# Residue replacements in a nanobody against a JAB domain-containing protein

The target is a JAB domain-containing protein: MWKQEAEKHFQGCKPAEGCGLLAEKDGKEFFWPCKNLASHLDVEITFAIDPLDYAACEDSGAEVLAVIHSHVEGGAEPSEADKKNCRIFMLDWYIYSIQDDNWHYMETELC

The starting nanobody, numbered sequentially along its chain: EVQLVESGGGLVQAGGSLRLSCVASGITYKPLFQAWYRQPPGNERDWVATILDDDIVYADSVKGRFTVSRDNAKNTLYLQMNSLEPEDTATYYCWDYRSNIWGQGTLVTVSS

All structures and binding effects described here are computed, not measured.

## Round 1: L52V/D53E

In the binder's CDR2, L52 packs against target I45 and I88, and D53 forms a salt bridge with target K84. The double replacement is predicted to weaken binding, and the parent sequence stays. No reliable pose emerges, so neither the shorter hydrophobe nor the longer acid can be singled out.

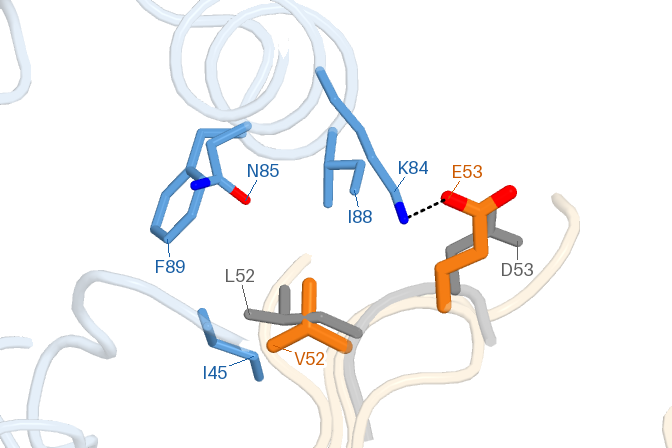
L52V/D53E near target I45, K84 and I88, with old side chains gray, new ones orange and target residues blue. Throughout, dashed lines are the polar contacts of just the one model drawn; the description keeps to bonds found in a majority of the models.

## Round 2: Y97L/R98S

In CDR3, Y97 lies against target Y54 and F89 and hydrogen-bonds to the F89 backbone, while R98 touches target M90. Computed binding is about unchanged, and the pair is not kept. L97 still meets both rings, whereas S98 makes no lasting contact. Hydrophobic packing may matter more here than the tyrosine's hydrogen bond.

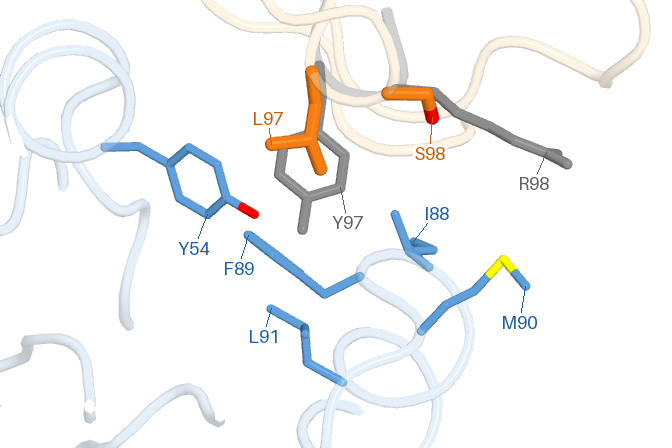
Y97L/R98S beside target Y54, F89 and M90.

## Round 3: D53V

This replacement removes the binder acid that pairs with target K84. The variant ranks far lower and cannot be placed with confidence. Losing the charge pair may contribute, as may forcing a branched side chain into the loop.

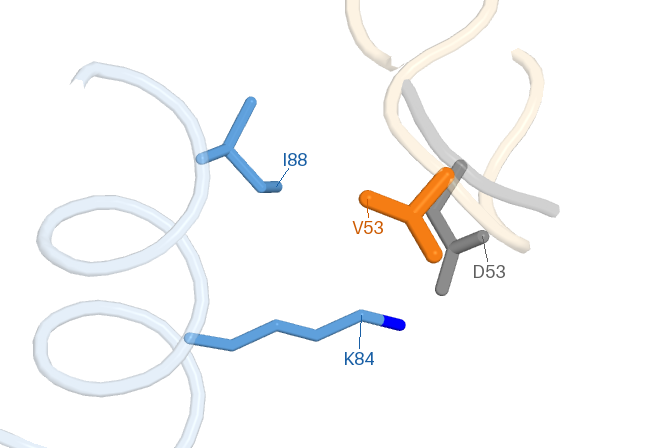
D53V with target K84 and I88.

## Round 4: V57I

V57, in CDR2, rests on target L41 and I45. The isoleucine variant is expected to be a stronger binder and becomes the parent sequence. I57 contacts target L37, L41 and V43, so its extra carbon probably fills out this aliphatic patch.

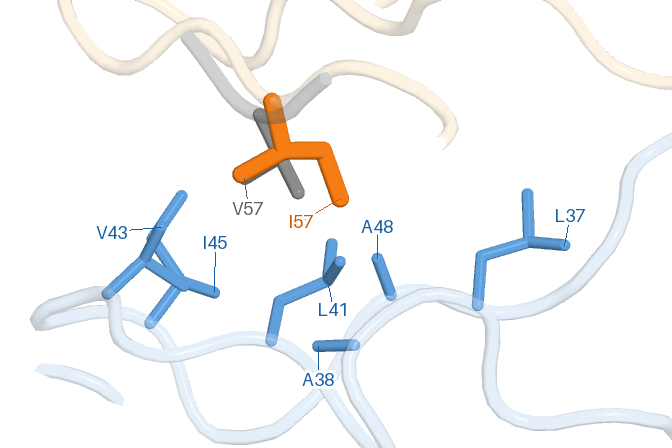
V57I among target L37, L41, V43 and I45.

## Round 5: L32V/L52W

In the current parent sequence, L32 of CDR1 and L52 of CDR2 both lean on target I88. Shrinking one while enlarging the other sends computed binding sharply down. With no dependable pose, the cause is unclear.

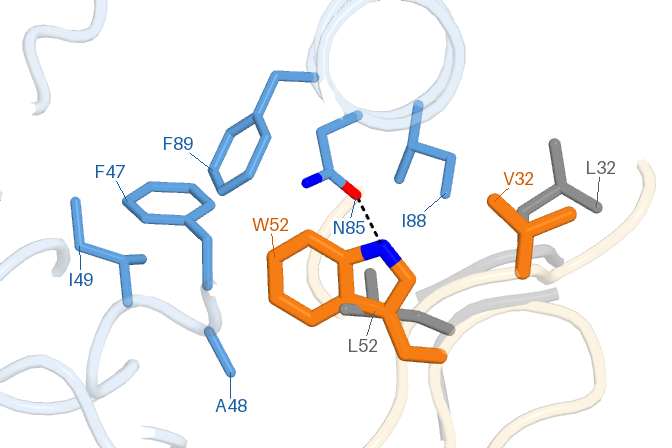
L32V/L52W near target F47, I88 and F89.

## Round 6: L52W

Here the binder's L52, which touches target I88, is replaced on its own. The calculation disfavors the change, and it is dropped. W52 reaches target A48, I88 and F89 and hydrogen-bonds to N85. These added contacts do not explain the loss, though the surrounding loop may accommodate the large ring poorly.

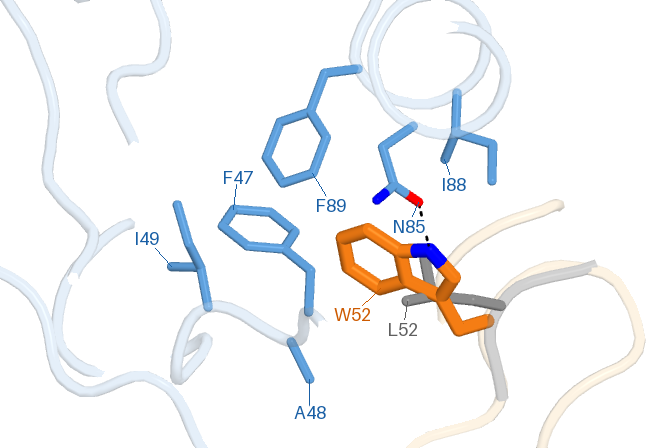
L52W with target A48, N85, I88 and F89.

## Round 7: A35E/N100I

A35 in CDR1 grazes target P51, and N100 in CDR3 hydrogen-bonds to target E58. The variant is expected to be a much weaker binder, and its pose is uncertain. Crowding an acid against the proline could be costly, as could taking away the glutamate's polar partner.

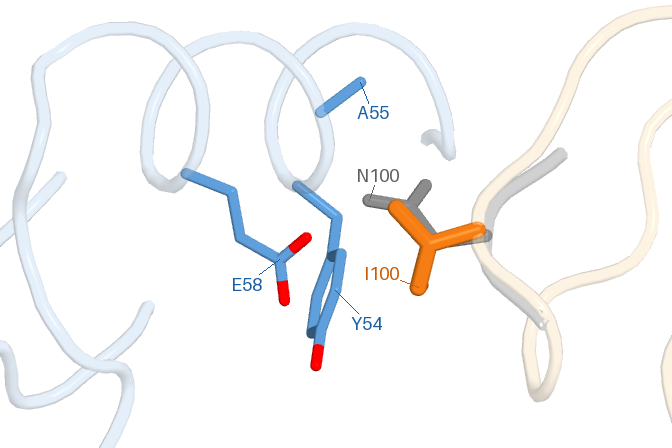
N100I laid onto the earlier design's pose, near target Y54, A55 and E58.

## Round 8: L32V

The binder's L32, against target I88, is now shortened alone. The result ranks about level with the parent sequence, which is retained. V32 still reaches I88, although framework R45 loses contact with target L52. A smaller aliphatic residue seems sufficient, so this replacement alone does not account for round 5.

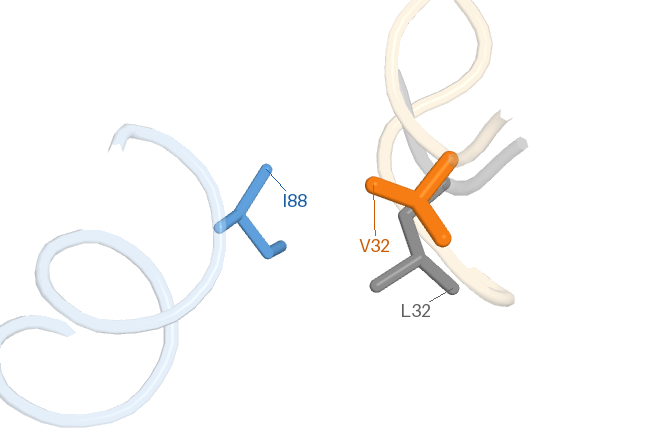
L32V next to target I88.

## Round 9: L32I/D54F

Binder L32 packs on target I88, while D54 in CDR2 has no persistent partner. Together the replacements are predicted to weaken binding greatly, and no convincing pose is found. Trading a loop acid for an aromatic ring is the more drastic change, but its effect is not isolated.

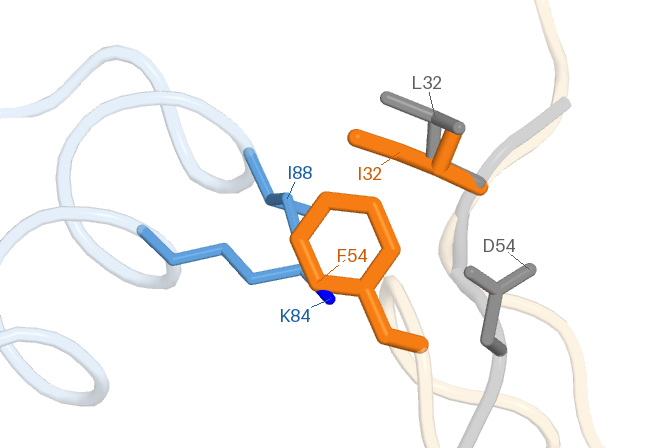
L32I/D54F laid onto the earlier design's pose, with target K84 and I88.

## Round 10: T50F/L52T

Within CDR2, T50 just brushes target L37, and L52 contacts target I88. This pair ranks far below the parent sequence and has no trustworthy pose. The phenylalanine may lack room, or the threonine may offer too little hydrophobic surface.

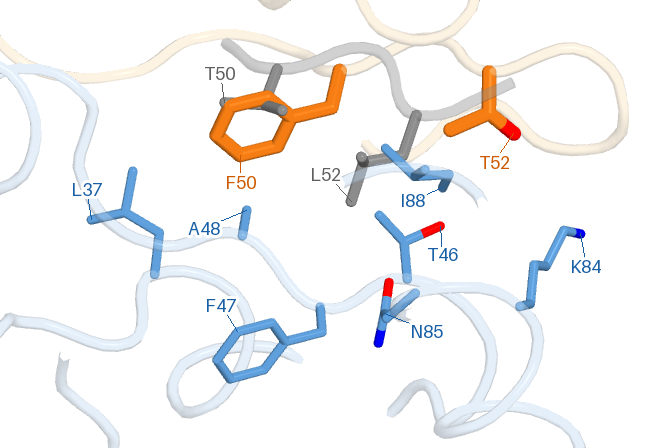
T50F/L52T near target L37, F47 and I88.

## Round 11: D54E

Binder D54, which makes no stable contact with the target, is lengthened by one carbon. Computed binding hardly moves, and the aspartate stays. E54 finds no partner either, consistent with a side chain facing solvent in this pose.

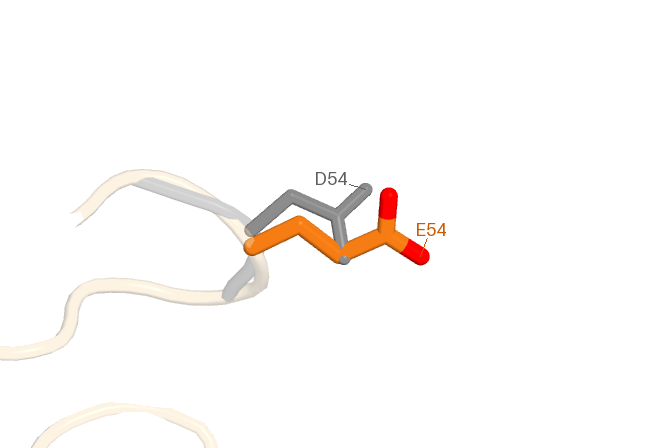
D54E, with no target residue close enough to be drawn.

## Round 12: L52W/D53G

Binder L52 sits on target I88, and D53 holds the salt bridge to target K84. The calculation favors this pair, which joins V57I in the parent sequence.

W52 now packs against target F47, A48, I49, F89 and W93 and hydrogen-bonds to the F47 backbone. G53 lightly touches target N85, I88 and F89, and binder D54 takes over the K84 salt bridge. In CDR1, L32 gains target F89 and F33 gains target Y54, while binder R45 and R98 lose target L52 and M90, respectively.

Since L52W alone ranks lower, the tryptophan needs the neighboring change. Glycine probably supplies the space or backbone freedom that lets the ring settle deeper.

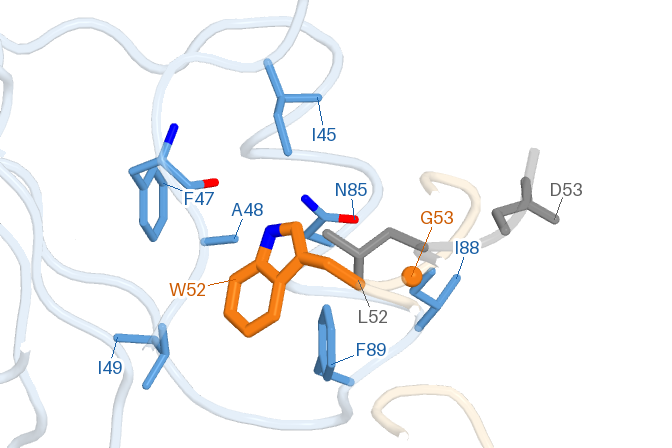
L52W/D53G against target F47, A48, I49, I88 and F89.

## Round 13: G53Y

The binder's G53 lies close to target N85, I88 and F89. Tyrosine here is strongly disfavored by the calculation, and the pose becomes unreliable. There is probably too little room for a ring against this target helix.

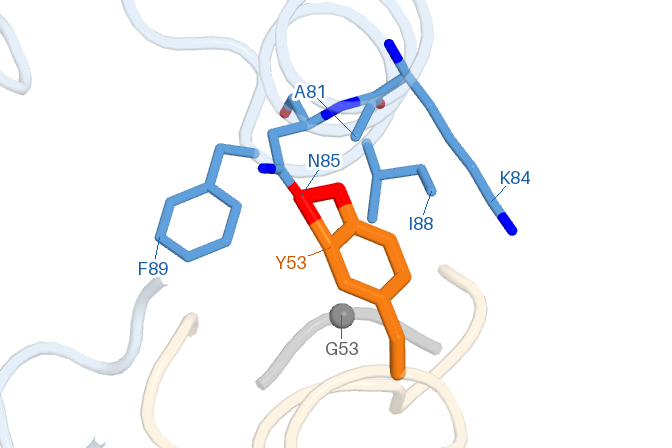
G53Y by target N85, I88 and F89.

## Round 14: L32V/Y97M

Binder L32 contacts target I88 and F89, and Y97 contacts target Y54 and F89. Computed binding goes up substantially, and both replacements are carried forward.

V32 and M97 keep those partners, while binder R98 gains hydrogen bonds to the backbone of target I88 and F89. Slimmer side chains may let CDR3 settle closer to the end of that helix. L32V is neutral in round 8, which hints at methionine, but the parent sequence has since changed and Y97M is never tested alone.

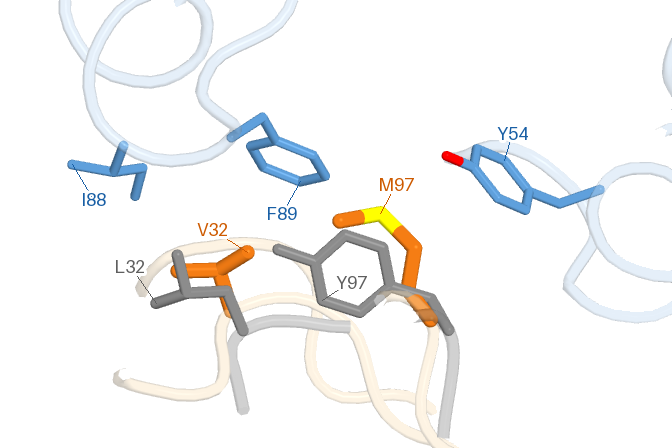
L32V/Y97M with target Y54, I88 and F89.

## Round 15: G53F

Phenylalanine replaces the binder glycine that skims target N85, I88 and F89. The variant ranks much lower. F53 packs against those residues and target W93, but binder V32 loses target F89, and F33 loses target I49 and P51. The ring seems to act as a wedge, making its own contacts at the expense of CDR1.

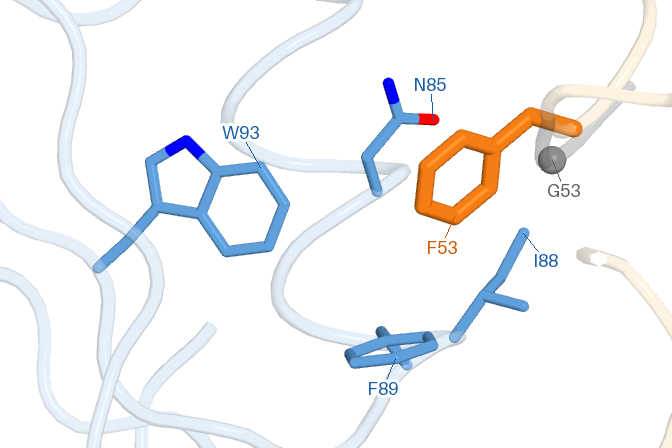
F53 in place of G53, among target N85, I88, F89 and W93.

## Round 16: W52Y/D54L

Binder W52 fills the pocket between target F47 and W93, hydrogen-bonding to the F47 backbone, and D54 pairs with target K84. The replacements are predicted to weaken binding and are not adopted. Y52 loses that hydrogen bond and the W93 contact, L54 merely rests against K84, and binder R98 loses its bond to target I88. Either replacement could be responsible.

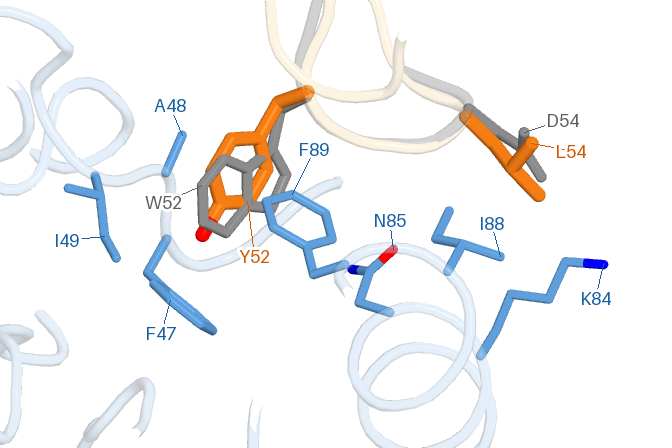
W52Y/D54L near target F47, I49, K84 and F89.

## Round 17: W52F/N100R

Binder W52 occupies the same pocket, while N100 now touches target A55 and E58 and hydrogen-bonds to D59. Computed binding falls steeply. F52 neither bonds to target F47 nor reaches W93. R100 trades the D59 bond for a salt bridge with E58, and binder R98 loses its bond to target F89. The new charge pair apparently cannot offset these losses, though the two replacements are not separated.

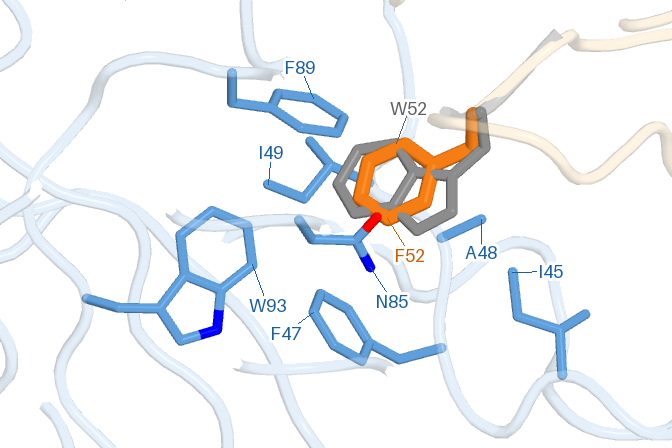
W52F with target F47, A48, I49, F89 and W93.

## Round 18: V32H/A35M

In CDR1, V32 packs against target I88 and F89, and A35 against target P51. The calculation heavily disfavors the pair and yields no credible pose. Both new side chains are larger, and histidine is more polar, so either may disrupt a snug hydrophobic contact.

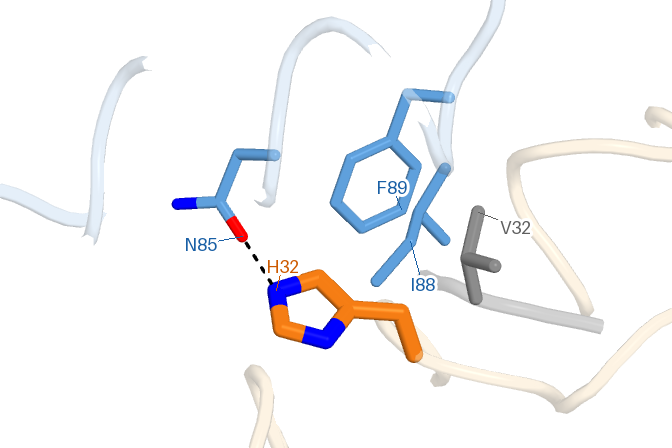
V32H beside target N85, I88 and F89.

## Round 19: W52L

Binder W52, which spans target F47, A48, I49, F89 and W93, reverts to leucine. The variant is expected to be a far weaker binder. Leucine keeps only F89, and the CDR1 residues V32 and F33 lose contacts too, although framework Y37 gains a hydrogen bond to the backbone of target L52. With G53 in place, the tryptophan appears to anchor much of the interface.

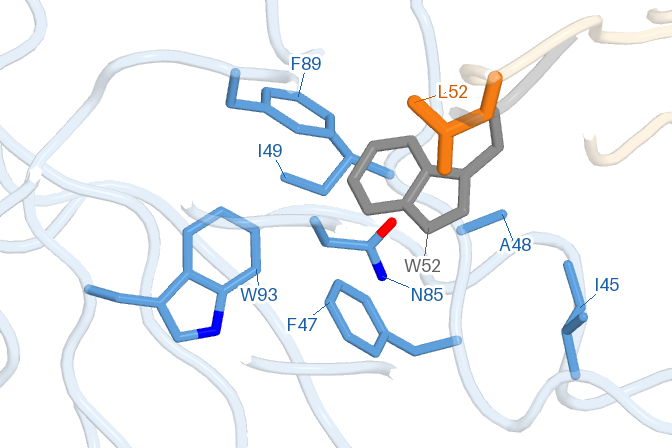
W52L with target F47, I49, F89 and W93.

## What the predictions favor against this target

The best design carries L32V/L52W/D53G/V57I/Y97M, ranks far above the starting nanobody and has a confidently predicted interface.

Its sequence: EVQLVESGGGLVQAGGSLRLSCVASGITYKPVFQAWYRQPPGNERDWVATIWGDDIIYADSVKGRFTVSRDNAKNTLYLQMNSLEPEDTATYYCWDMRSNIWGQGTLVTVSS

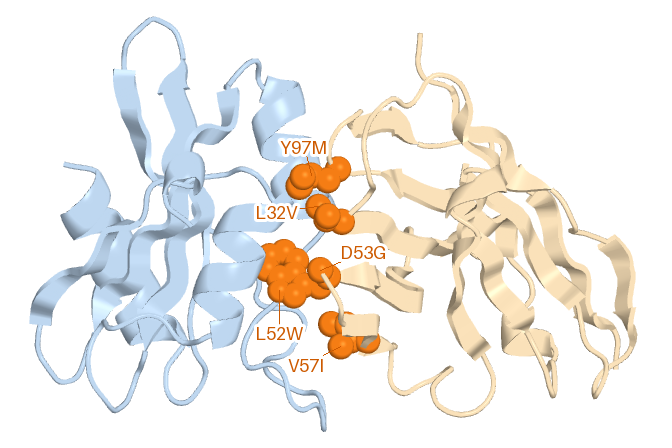
The final complex, with the target pale blue, the binder pale orange and side chains that differ from the start as orange spheres.

The predictions favor a largely hydrophobic interface anchored by binder W52 and G53 together. The indole fills the pocket lined by target F47, A48, I49, F89 and W93 and bonds to its backbone, while glycine appears to make room. Isoleucine at binder position 57 suits the patch of target L37, L41, V43 and I45. Around target Y54, I88 and F89, the modest hydrophobes V32 and M97 are favored as a pair.

Binder F33, Y37, W47 and W95, never varied, supply aromatic packing across target L37, L41, P51, L52 and Y54. The polar contacts include binder Y37 to target D50, D54 to target K84, N100 to target D59, and R98 to the backbone of target I88 and F89.

The calculations argue against a ring at binder position 53, a smaller residue at 52 once G53 is present, and W52 beside the original aspartate. Bulkier residues at 35 and 50, and hydrophobes at 54, also warrant caution, though they appear only in double replacements. Added contacts alone do not ensure better predicted binding, since a side chain must also leave its neighbors seated.